Client: A lone histidine sits among the leucines of this mostly helical site, on a WXG100 family type VII secretion target from Actinomycetota. What does such a surface want from a 79-residue minibinder?

The target is: MAMGTDVVQVDFAKLAQAAGDLDALSRTLQGHLDQLRGDVKPLRDLWVASGSEAAASWDKADHDLQNLIDGLSFYAKDFGARTQTAMETQQRGEVSRSSMFA

The starting binder is: MSEEKFDKLLKRLKELLKALAKFRKKIVEVEKIEPASKYRASVKEERKNAKALEVASGVIENLEDLMKIVEESKKEEKS

Structure prediction before any mutation:
Amino acid sequence: MAMGTDVVQVDFAKLAQAAGDLDALSRTLQGHLDQLRGDVKPLRDLWVASGSEAAASWDKADHDLQNLIDGLSFYAKDFGARTQTAMETQQRGEVSRSSMFA
Amino acid sequence: MSEEKFDKLLKRLKELLKALAKFRKKIVEVEKIEPASKYRASVKEERKNAKALEVASGVIENLEDLMKIVEESKKEEKS
Repeated sequence: MAMGTDVVQVDFAKLAQAAGDLDALSRTLQGHLDQLRGDVKPLRDLWVASGSEAAASWDKADHDLQNLIDGLSFYAKDFGARTQTAMETQQRGEVSRSSMFA
Repeated sequence: MSEEKFDKLLKRLKELLKALAKFRKKIVEVEKIEPASKYRASVKEERKNAKALEVASGVIENLEDLMKIVEESKKEEKS
């Protein structure tokens, strides 16, 4: 069952890197969203006053983007933690099997 | 609203779109690790990835529509 799992060690490193990259991207997206909120505010007020649908379009984009960033951040952190746990569990199992023969 | 403020807003929207494209690309890259990732693969994880891609696509469309509206607002102010 464990035969052909030599790729697993390489995949753990790749998985950890990917989780870090996603986390960094989520922080970058949050920063852009924060600045955009400030930049849009006076124009959004104008859109509301003129009855433009653009205010609703912005509100939806803002809400959806915030949900996406939150989800990505959670996924990246959860994915990274599970990767680390899997690595530790595999190492512990290998040590345990080795000590059975000692 | 000044032309400078419209230009700054359009630039910010473009930066958001660029960062969102990178984010979407990275999710696709994570999915390519799947065949060797028995510790990552679960129905819930696959659904989260698919949902994130769906939301990212929808947000891109909304931001592109908003950029068009901002550009039209800028043109109207100039005339």

Consultant: That histidine, H32, lies along a hydrophobic strip edged by the target's D21, D39 and R82, and the binder lays two helices against it. Every structure here is predicted, and every change in binding is a computer's assessment rather than a measurement. Each mutant is compared with the current lead, initially the starting binder.

Client: What happens with M1→S, Y39→N and A56→G in the binder?

Consultant: Predicted binding is about the same, so the lead stays. Two loop residues let go: M1 of target P42 and L43, and Y39 of target F12 and A86. Glycine at 56 loses only a faint touch on target L68. These contacts appear dispensable.

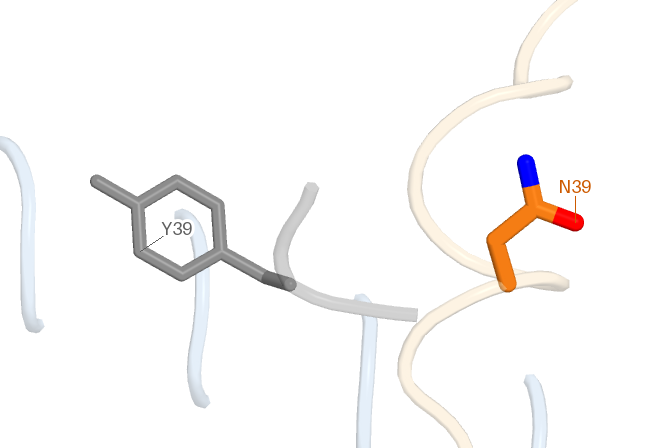
Y39→N, with the old binder overlaid on the new pose, the old side chain gray and the new orange; target residues, otherwise blue, are too distant to appear. Throughout, dashed lines are the polar contacts of just the one model drawn; the description keeps to bonds found in a majority of the models.

Client: And R12→W, L66→K and S73→N?

Consultant: They are predicted to impair binding severely. In the lead, R12 hydrogen-bonds to target Q35 and pairs with D39, L66 rests on target W58, and S73 grazes target W47. The mutant cannot be placed reliably, so a bulky ring at 12 and a charge at 66 are only suspects.

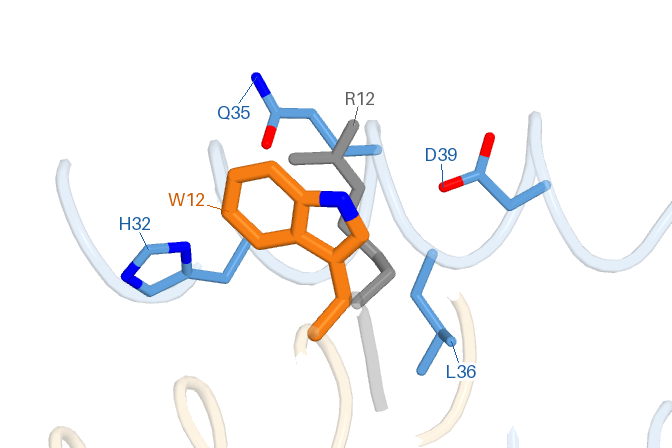
R12→W beside target H32, Q35, L36 and D39.

Client: What about R12→Y with A52→E?

Consultant: Predicted affinity is much lower, with no trustworthy pose. Tyrosine cannot keep arginine's salt bridge to target D39, and glutamate puts a charge where a small alanine brushes target L68. Either could be responsible.

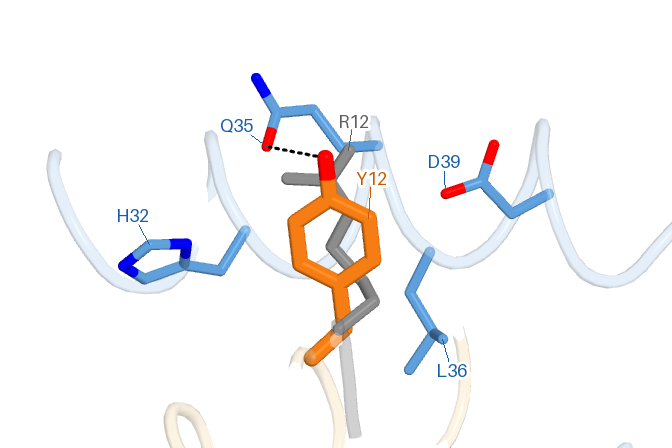
R12→Y with target H32, Q35, L36 and D39.

Client: How do V30→A, A56→G and L66→A fare?

Consultant: The modelled interaction gets far weaker, and its geometry is uncertain. The glycine is tolerated in the first mutant, which points toward the two alanines. They probably cannot cover target L22 and F79 as V30 does, or target W58 as L66 does.

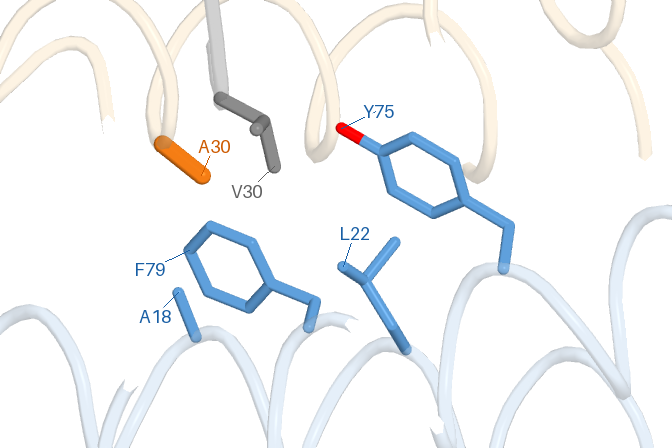
V30→A near target A18, L22, Y75 and F79.

Client: Suppose the replacements are A19→G and E45→Y?

Consultant: That mutant underperforms badly in silico and has no dependable placement. Glycine removes the methyl group lying against target L29 and may loosen the binder's first helix. Tyrosine removes the charge that pairs the second helix with target R82.

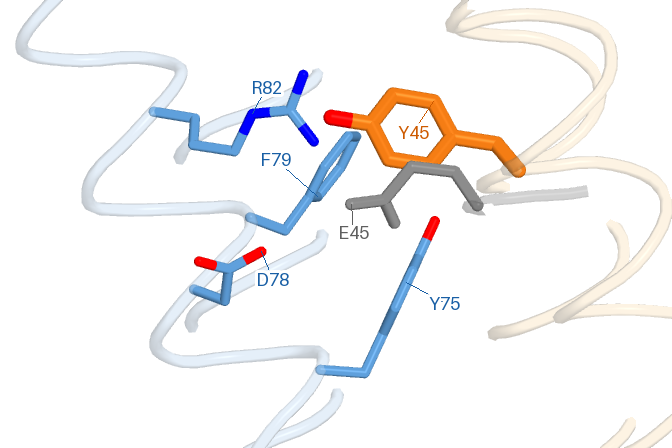
E45→Y, overlaid on the earlier design's pose, with target Y75, D78, F79 and R82.

Client: And L16→I, K26→Y and E45→K?

Consultant: These are predicted to diminish binding sharply. The lead's L16 touches target H32 and L65, while its K26 and E45 form salt bridges with target D21 and R82. Neither bridge can survive, and lysine might repel R82, though there is no reliable structure to confirm that.

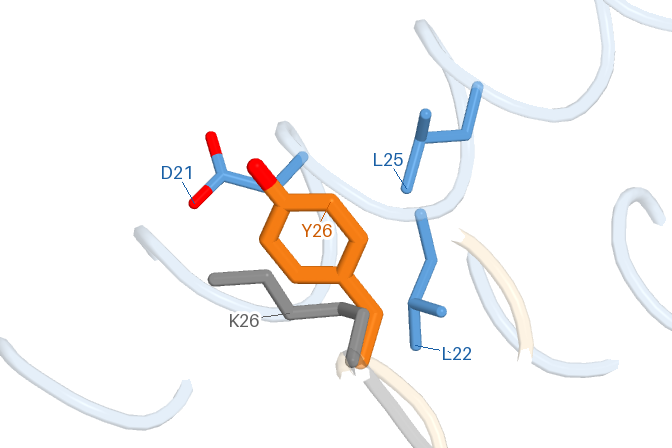
K26→Y, superimposed on the earlier pose, beside target D21, L22 and L25.

Client: What do L9→E, R12→Y and E45→M do?

Consultant: Predicted affinity is far lower, and the new contacts are unresolved. The binder's L9 nestles against target D39, V40 and L43, where an acid and two hydrophobic side chains seem poor company for glutamate. The other replacements remove the charges that pair with target D39 and R82.

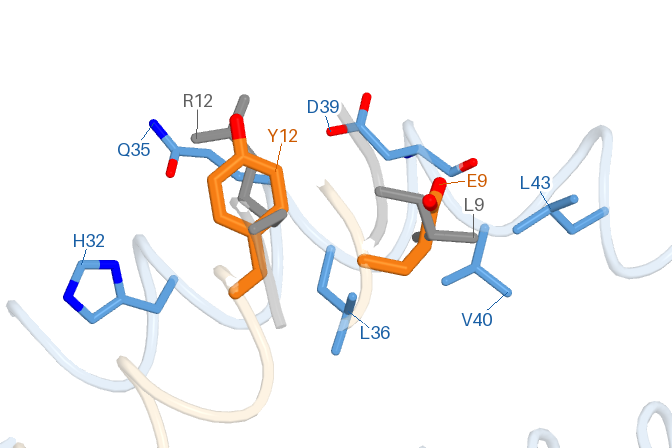
L9→E and R12→Y facing target L36, D39, V40 and L43.

Client: How about F6→Y and L16→T?

Consultant: The pair is predicted to improve binding and becomes the current lead. Y6 keeps phenylalanine's contact with target L43 and adds packing and a hydrogen bond to W47. T16 stays against target H32 while trading L65 for L36, and the binder's K5 settles onto target P42 and L43. A ring that can also hydrogen-bond plausibly suits the tryptophan, but the two effects cannot be separated.

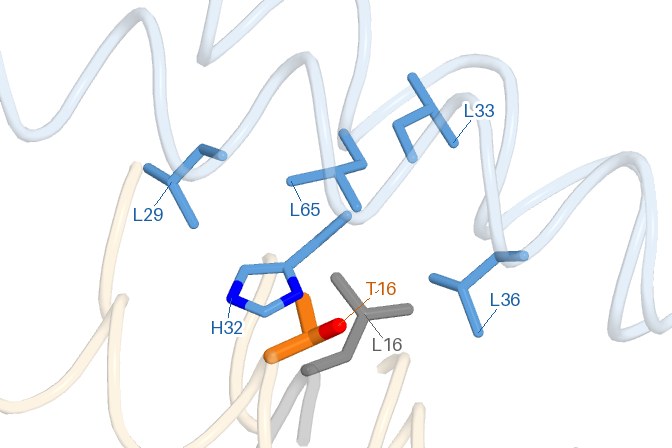
L16→T among target L29, H32, L36 and L65.

Client: What follows from K38→Q, A41→I and S42→T?

Consultant: Modelled binding hardly moves, so none is kept. All three lie in the binder's connecting loop. K38 and A41 only skim target V8 and R82, and none of the new side chains makes a lasting contact.

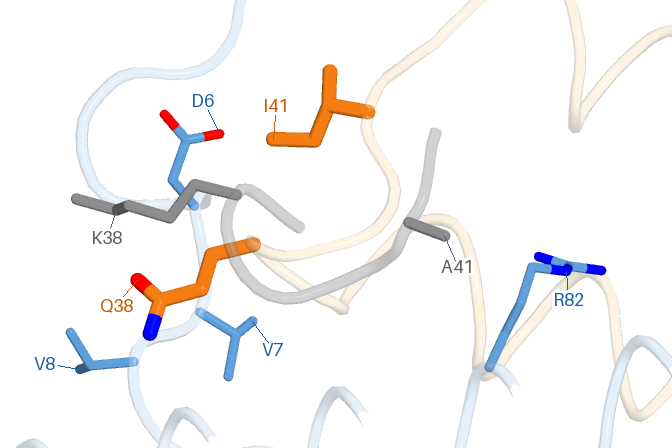
K38→Q and A41→I with target D6, V7, V8 and R82.

Client: And F23→M, K26→Y and A56→M?

Consultant: This mutant ties in silico, and the current lead stands. M23 retains target L22 and L72 and adds L25, S26 and L29, while M56 reaches target L68 and L72. Y26 exchanges the salt bridge to target D21 for a hydrogen bond. The extra packing may merely offset lost charge pairing, since the binder's K48 also parts from target D78.

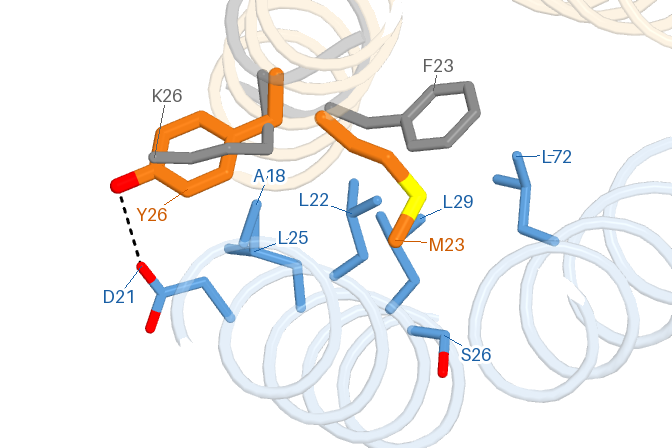
K26→Y and F23→M against target D21, L22, L25, L29 and L72.

Client: What about K5→N, A19→V and L20→Y?

Consultant: The modelled interaction gets weaker. V19 and Y20 both keep target L29, adding its T28 and I69 respectively. However, N5 loses lysine's hold on target P42 and L43, and the binder's Y6 leaves target W47. Losses at that end may outweigh gains in the middle.

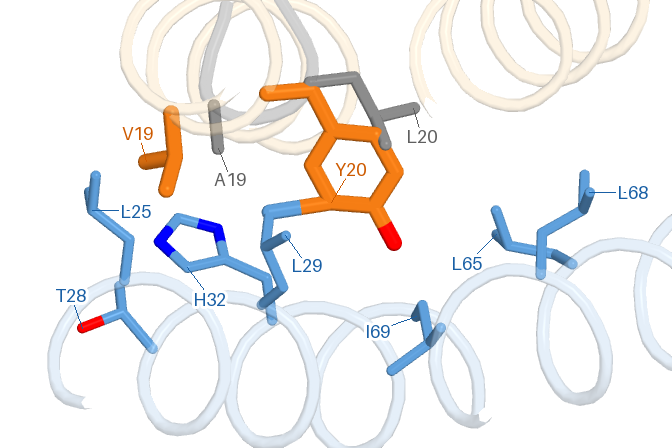
A19→V and L20→Y near target T28, L29, H32 and I69.

Client: Where do A19→T, I33→N, E34→L and E77→M leave things?

Consultant: Predicted affinity is essentially unchanged, and they are set aside. T19 gains a hydrogen bond to target H32, M77 leans on target L46, and L34 covers target L15 and F79 as the glutamate does. N33 gives up target D11, K14 and L15, perhaps cancelling the gains.

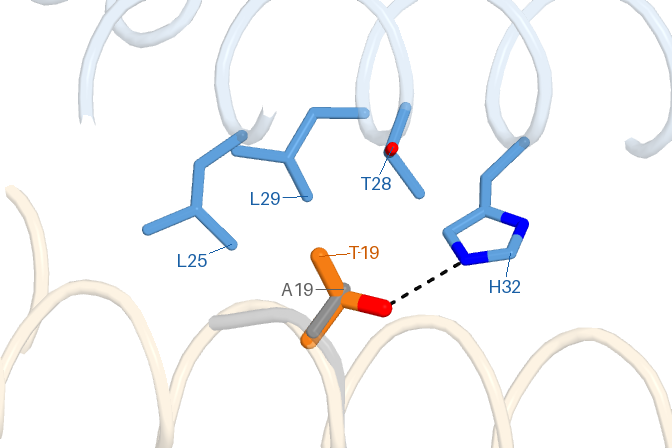
A19→T beside target L25, T28, L29 and H32.

Client: And E45→S, N62→M and L66→D?

Consultant: They are predicted to impair binding greatly. S45 loses the salt bridge to target R82, and M62 touches target D64 without asparagine's hydrogen bond. D66 abandons leucine's packing against target W58. A short acid seems ill suited to that aromatic surface, though it may share the blame.

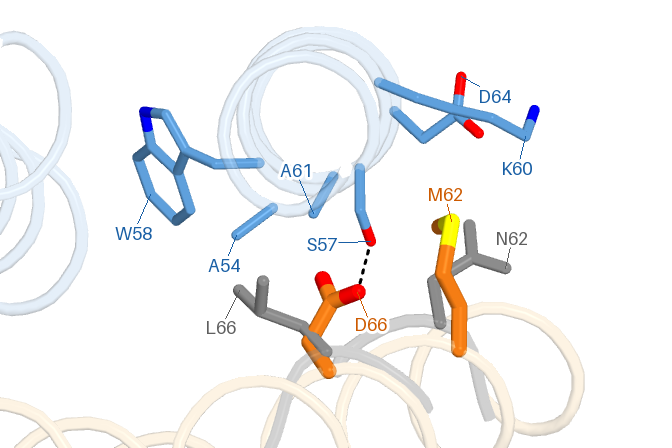
N62→M and L66→D opposite target S57, W58, A61 and D64.

Client: What happens with Y39→V, V55→T, N62→V and E76→K?

Consultant: This mutant outperforms the current lead in silico, so all four carry forward. V62 swaps a hydrogen bond to target D64 for nonpolar contact with A61 and L65. T55 keeps target L68 and adds L72, and the binder's F23 spreads onto target L25, S26 and Y75. Neither V39 nor K76 engages the target consistently, so better packing around 55 and 62 is the likelier explanation.

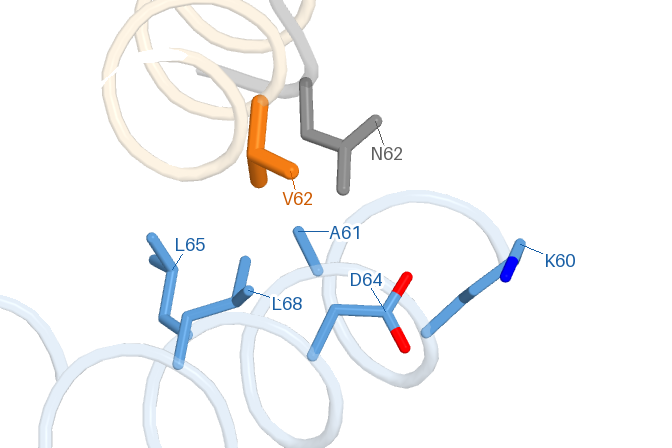
N62→V with target A61, D64, L65 and L68.

Client: How do R12→D, V59→A and L66→M fare?

Consultant: Together they are predicted to boost binding, and this mutant becomes the current lead. Flexible M66 keeps target W58 and A61 and extends to D62 and L65. A59 still touches target L68, and the binder's L9 shifts from target L43 to L36 and W58.

D12, however, replaces a salt bridge with an acid close to target D39, which the contacts do not explain as a benefit. Better packing elsewhere may pay for it. Arginine is evidently not essential, so the earlier aromatic mutants may suffer from their bulk or their accompanying replacements.

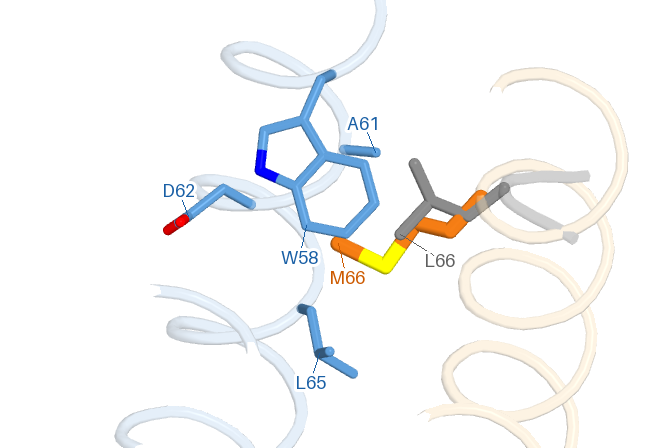
L66→M beside target W58, A61, D62 and L65.

Client: What about E15→A, V30→I and S73→E?

Consultant: No real change in binding is predicted, and the lead holds. Position 15 only grazes target H32 either way. I30 adds target A18 and L22 to valine's contact with F79, and E73 stays on target W47 while reaching A54 and hydrogen-bonding to S52. Why these additions bring nothing is unclear.

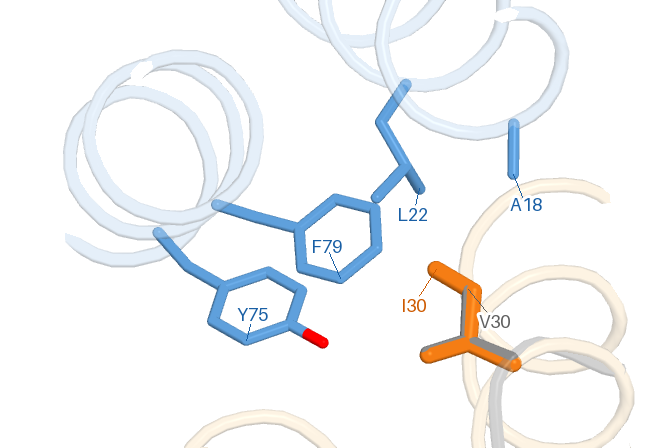
V30→I among target A18, L22, Y75 and F79.

Client: And A19→V with E31→R?

Consultant: The modelled interaction is about as strong as before, so neither is adopted. V19 fits against target T28, L29 and H32, which alanine scarcely reaches, while position 31 stays out of contact. Filling the space at 19 looks optional.

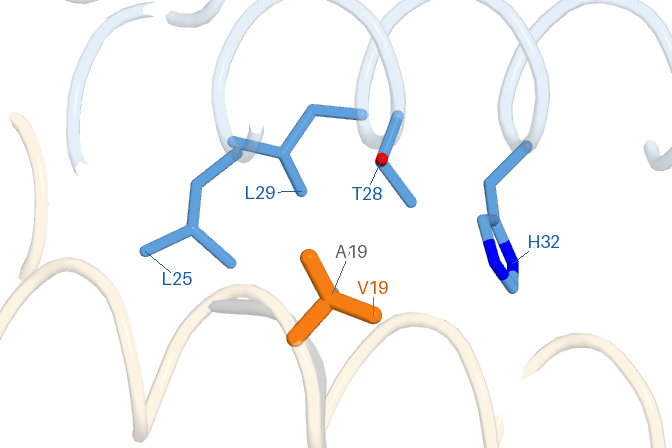
A19→V facing target L25, T28, L29 and H32.

Client: What comes of E15→D, A19→L, K26→D and V30→Q?

Consultant: Predicted affinity stays level, leaving the current lead in place. D15 remains marginal, L19 covers target T28, L29 and H32, and Q30 keeps target F79 while hydrogen-bonding to Y75. Those gains may balance two losses, the salt bridge from position 26 to target D21 and the hydrogen bond from Y6 to target W47.

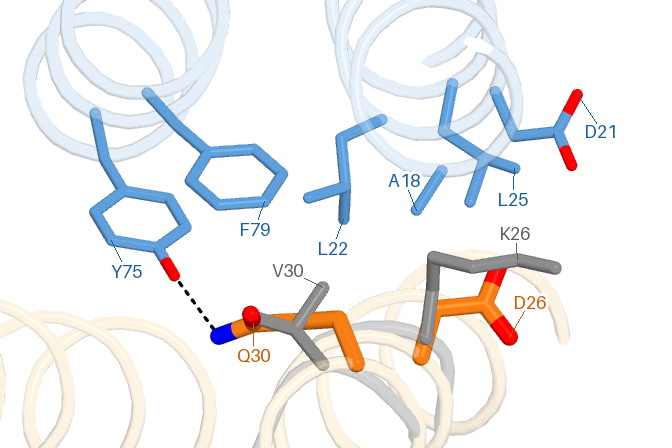
V30→Q and K26→D near target D21, L22, L25, Y75 and F79.

Client: And L9→K, R40→F, E45→G and V70→F?

Consultant: That mutant underperforms in silico and is dropped. F40 finds target L15, F79, R82 and A86, and F70 extends from target W58 to V40, L43 and W47. But K9 loses target L36 and W58 while bonding to the backbone of D39, G45 cannot pair with target R82, and the binder's Y6 loses its hydrogen bond. Added aromatic surface apparently fails to compensate.

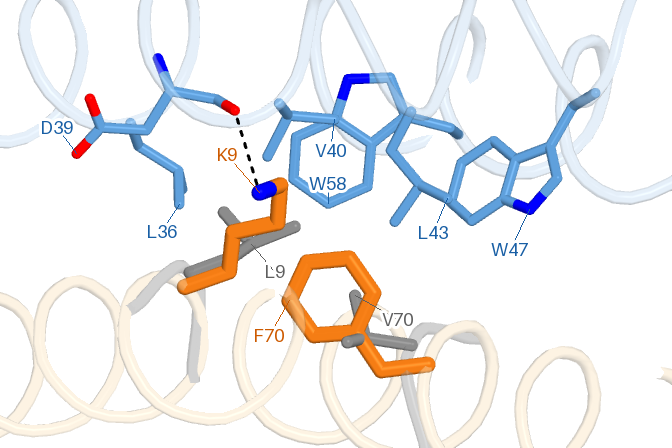
L9→K and V70→F with target L36, D39, V40, L43, W47 and W58.

Client: Which design comes out best overall?

Consultant: The one carrying F6→Y, R12→D, L16→T, Y39→V, V55→T, V59→A, N62→V, L66→M and E76→K. Its predicted binding is far better than the starting binder's, and its interface is modelled with confidence.

Its sequence is: MSEEKYDKLLKDLKETLKALAKFRKKIVEVEKIEPASKVRASVKEERKNAKALETASGAIEVLEDMMKIVEESKKKEKS

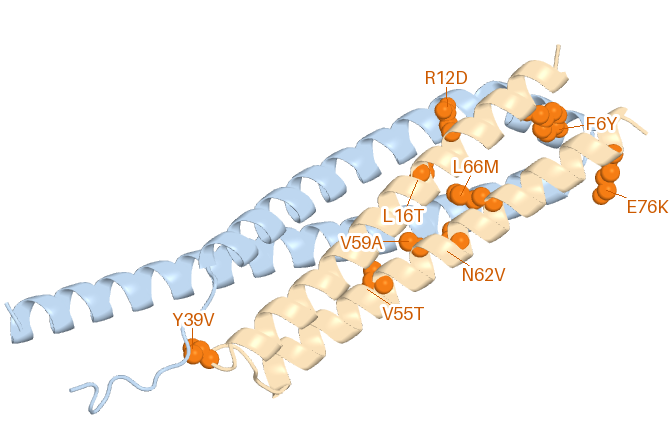
The whole final complex, with the target pale blue, the binder pale orange and side chains that differ from the start as orange spheres.

Client: So what does this target want from a binder?

Consultant: The predictions favor two helices covering its hydrophobic strip, although no replacement is assessed alone. On the first helix, they favor a hydrogen-bonding aromatic at 6 for target W47, leucines at 9 and 13 for target L36 and W58, threonine at 16 beside target H32, and a large hydrophobic residue at 23 for target L22 and L72. Position 30 seems to need enough side chain to reach target F79.

On the second helix, they favor compact residues at 55, 59 and 62 along target A61, L65, L68 and L72, and methionine at 66 against target W58. Glutamate at 45 looks worth keeping for target R82, since every mutant lacking it underperforms in silico, whereas the salt bridges from 12 and 26 appear negotiable.

They argue against charges at 9 or 66, alanine at 66 and aromatic rings at 12. Loop changes and extra bulk at 19 show no predicted benefit, and added contacts seem to offer little when they displace those at the target's tryptophans.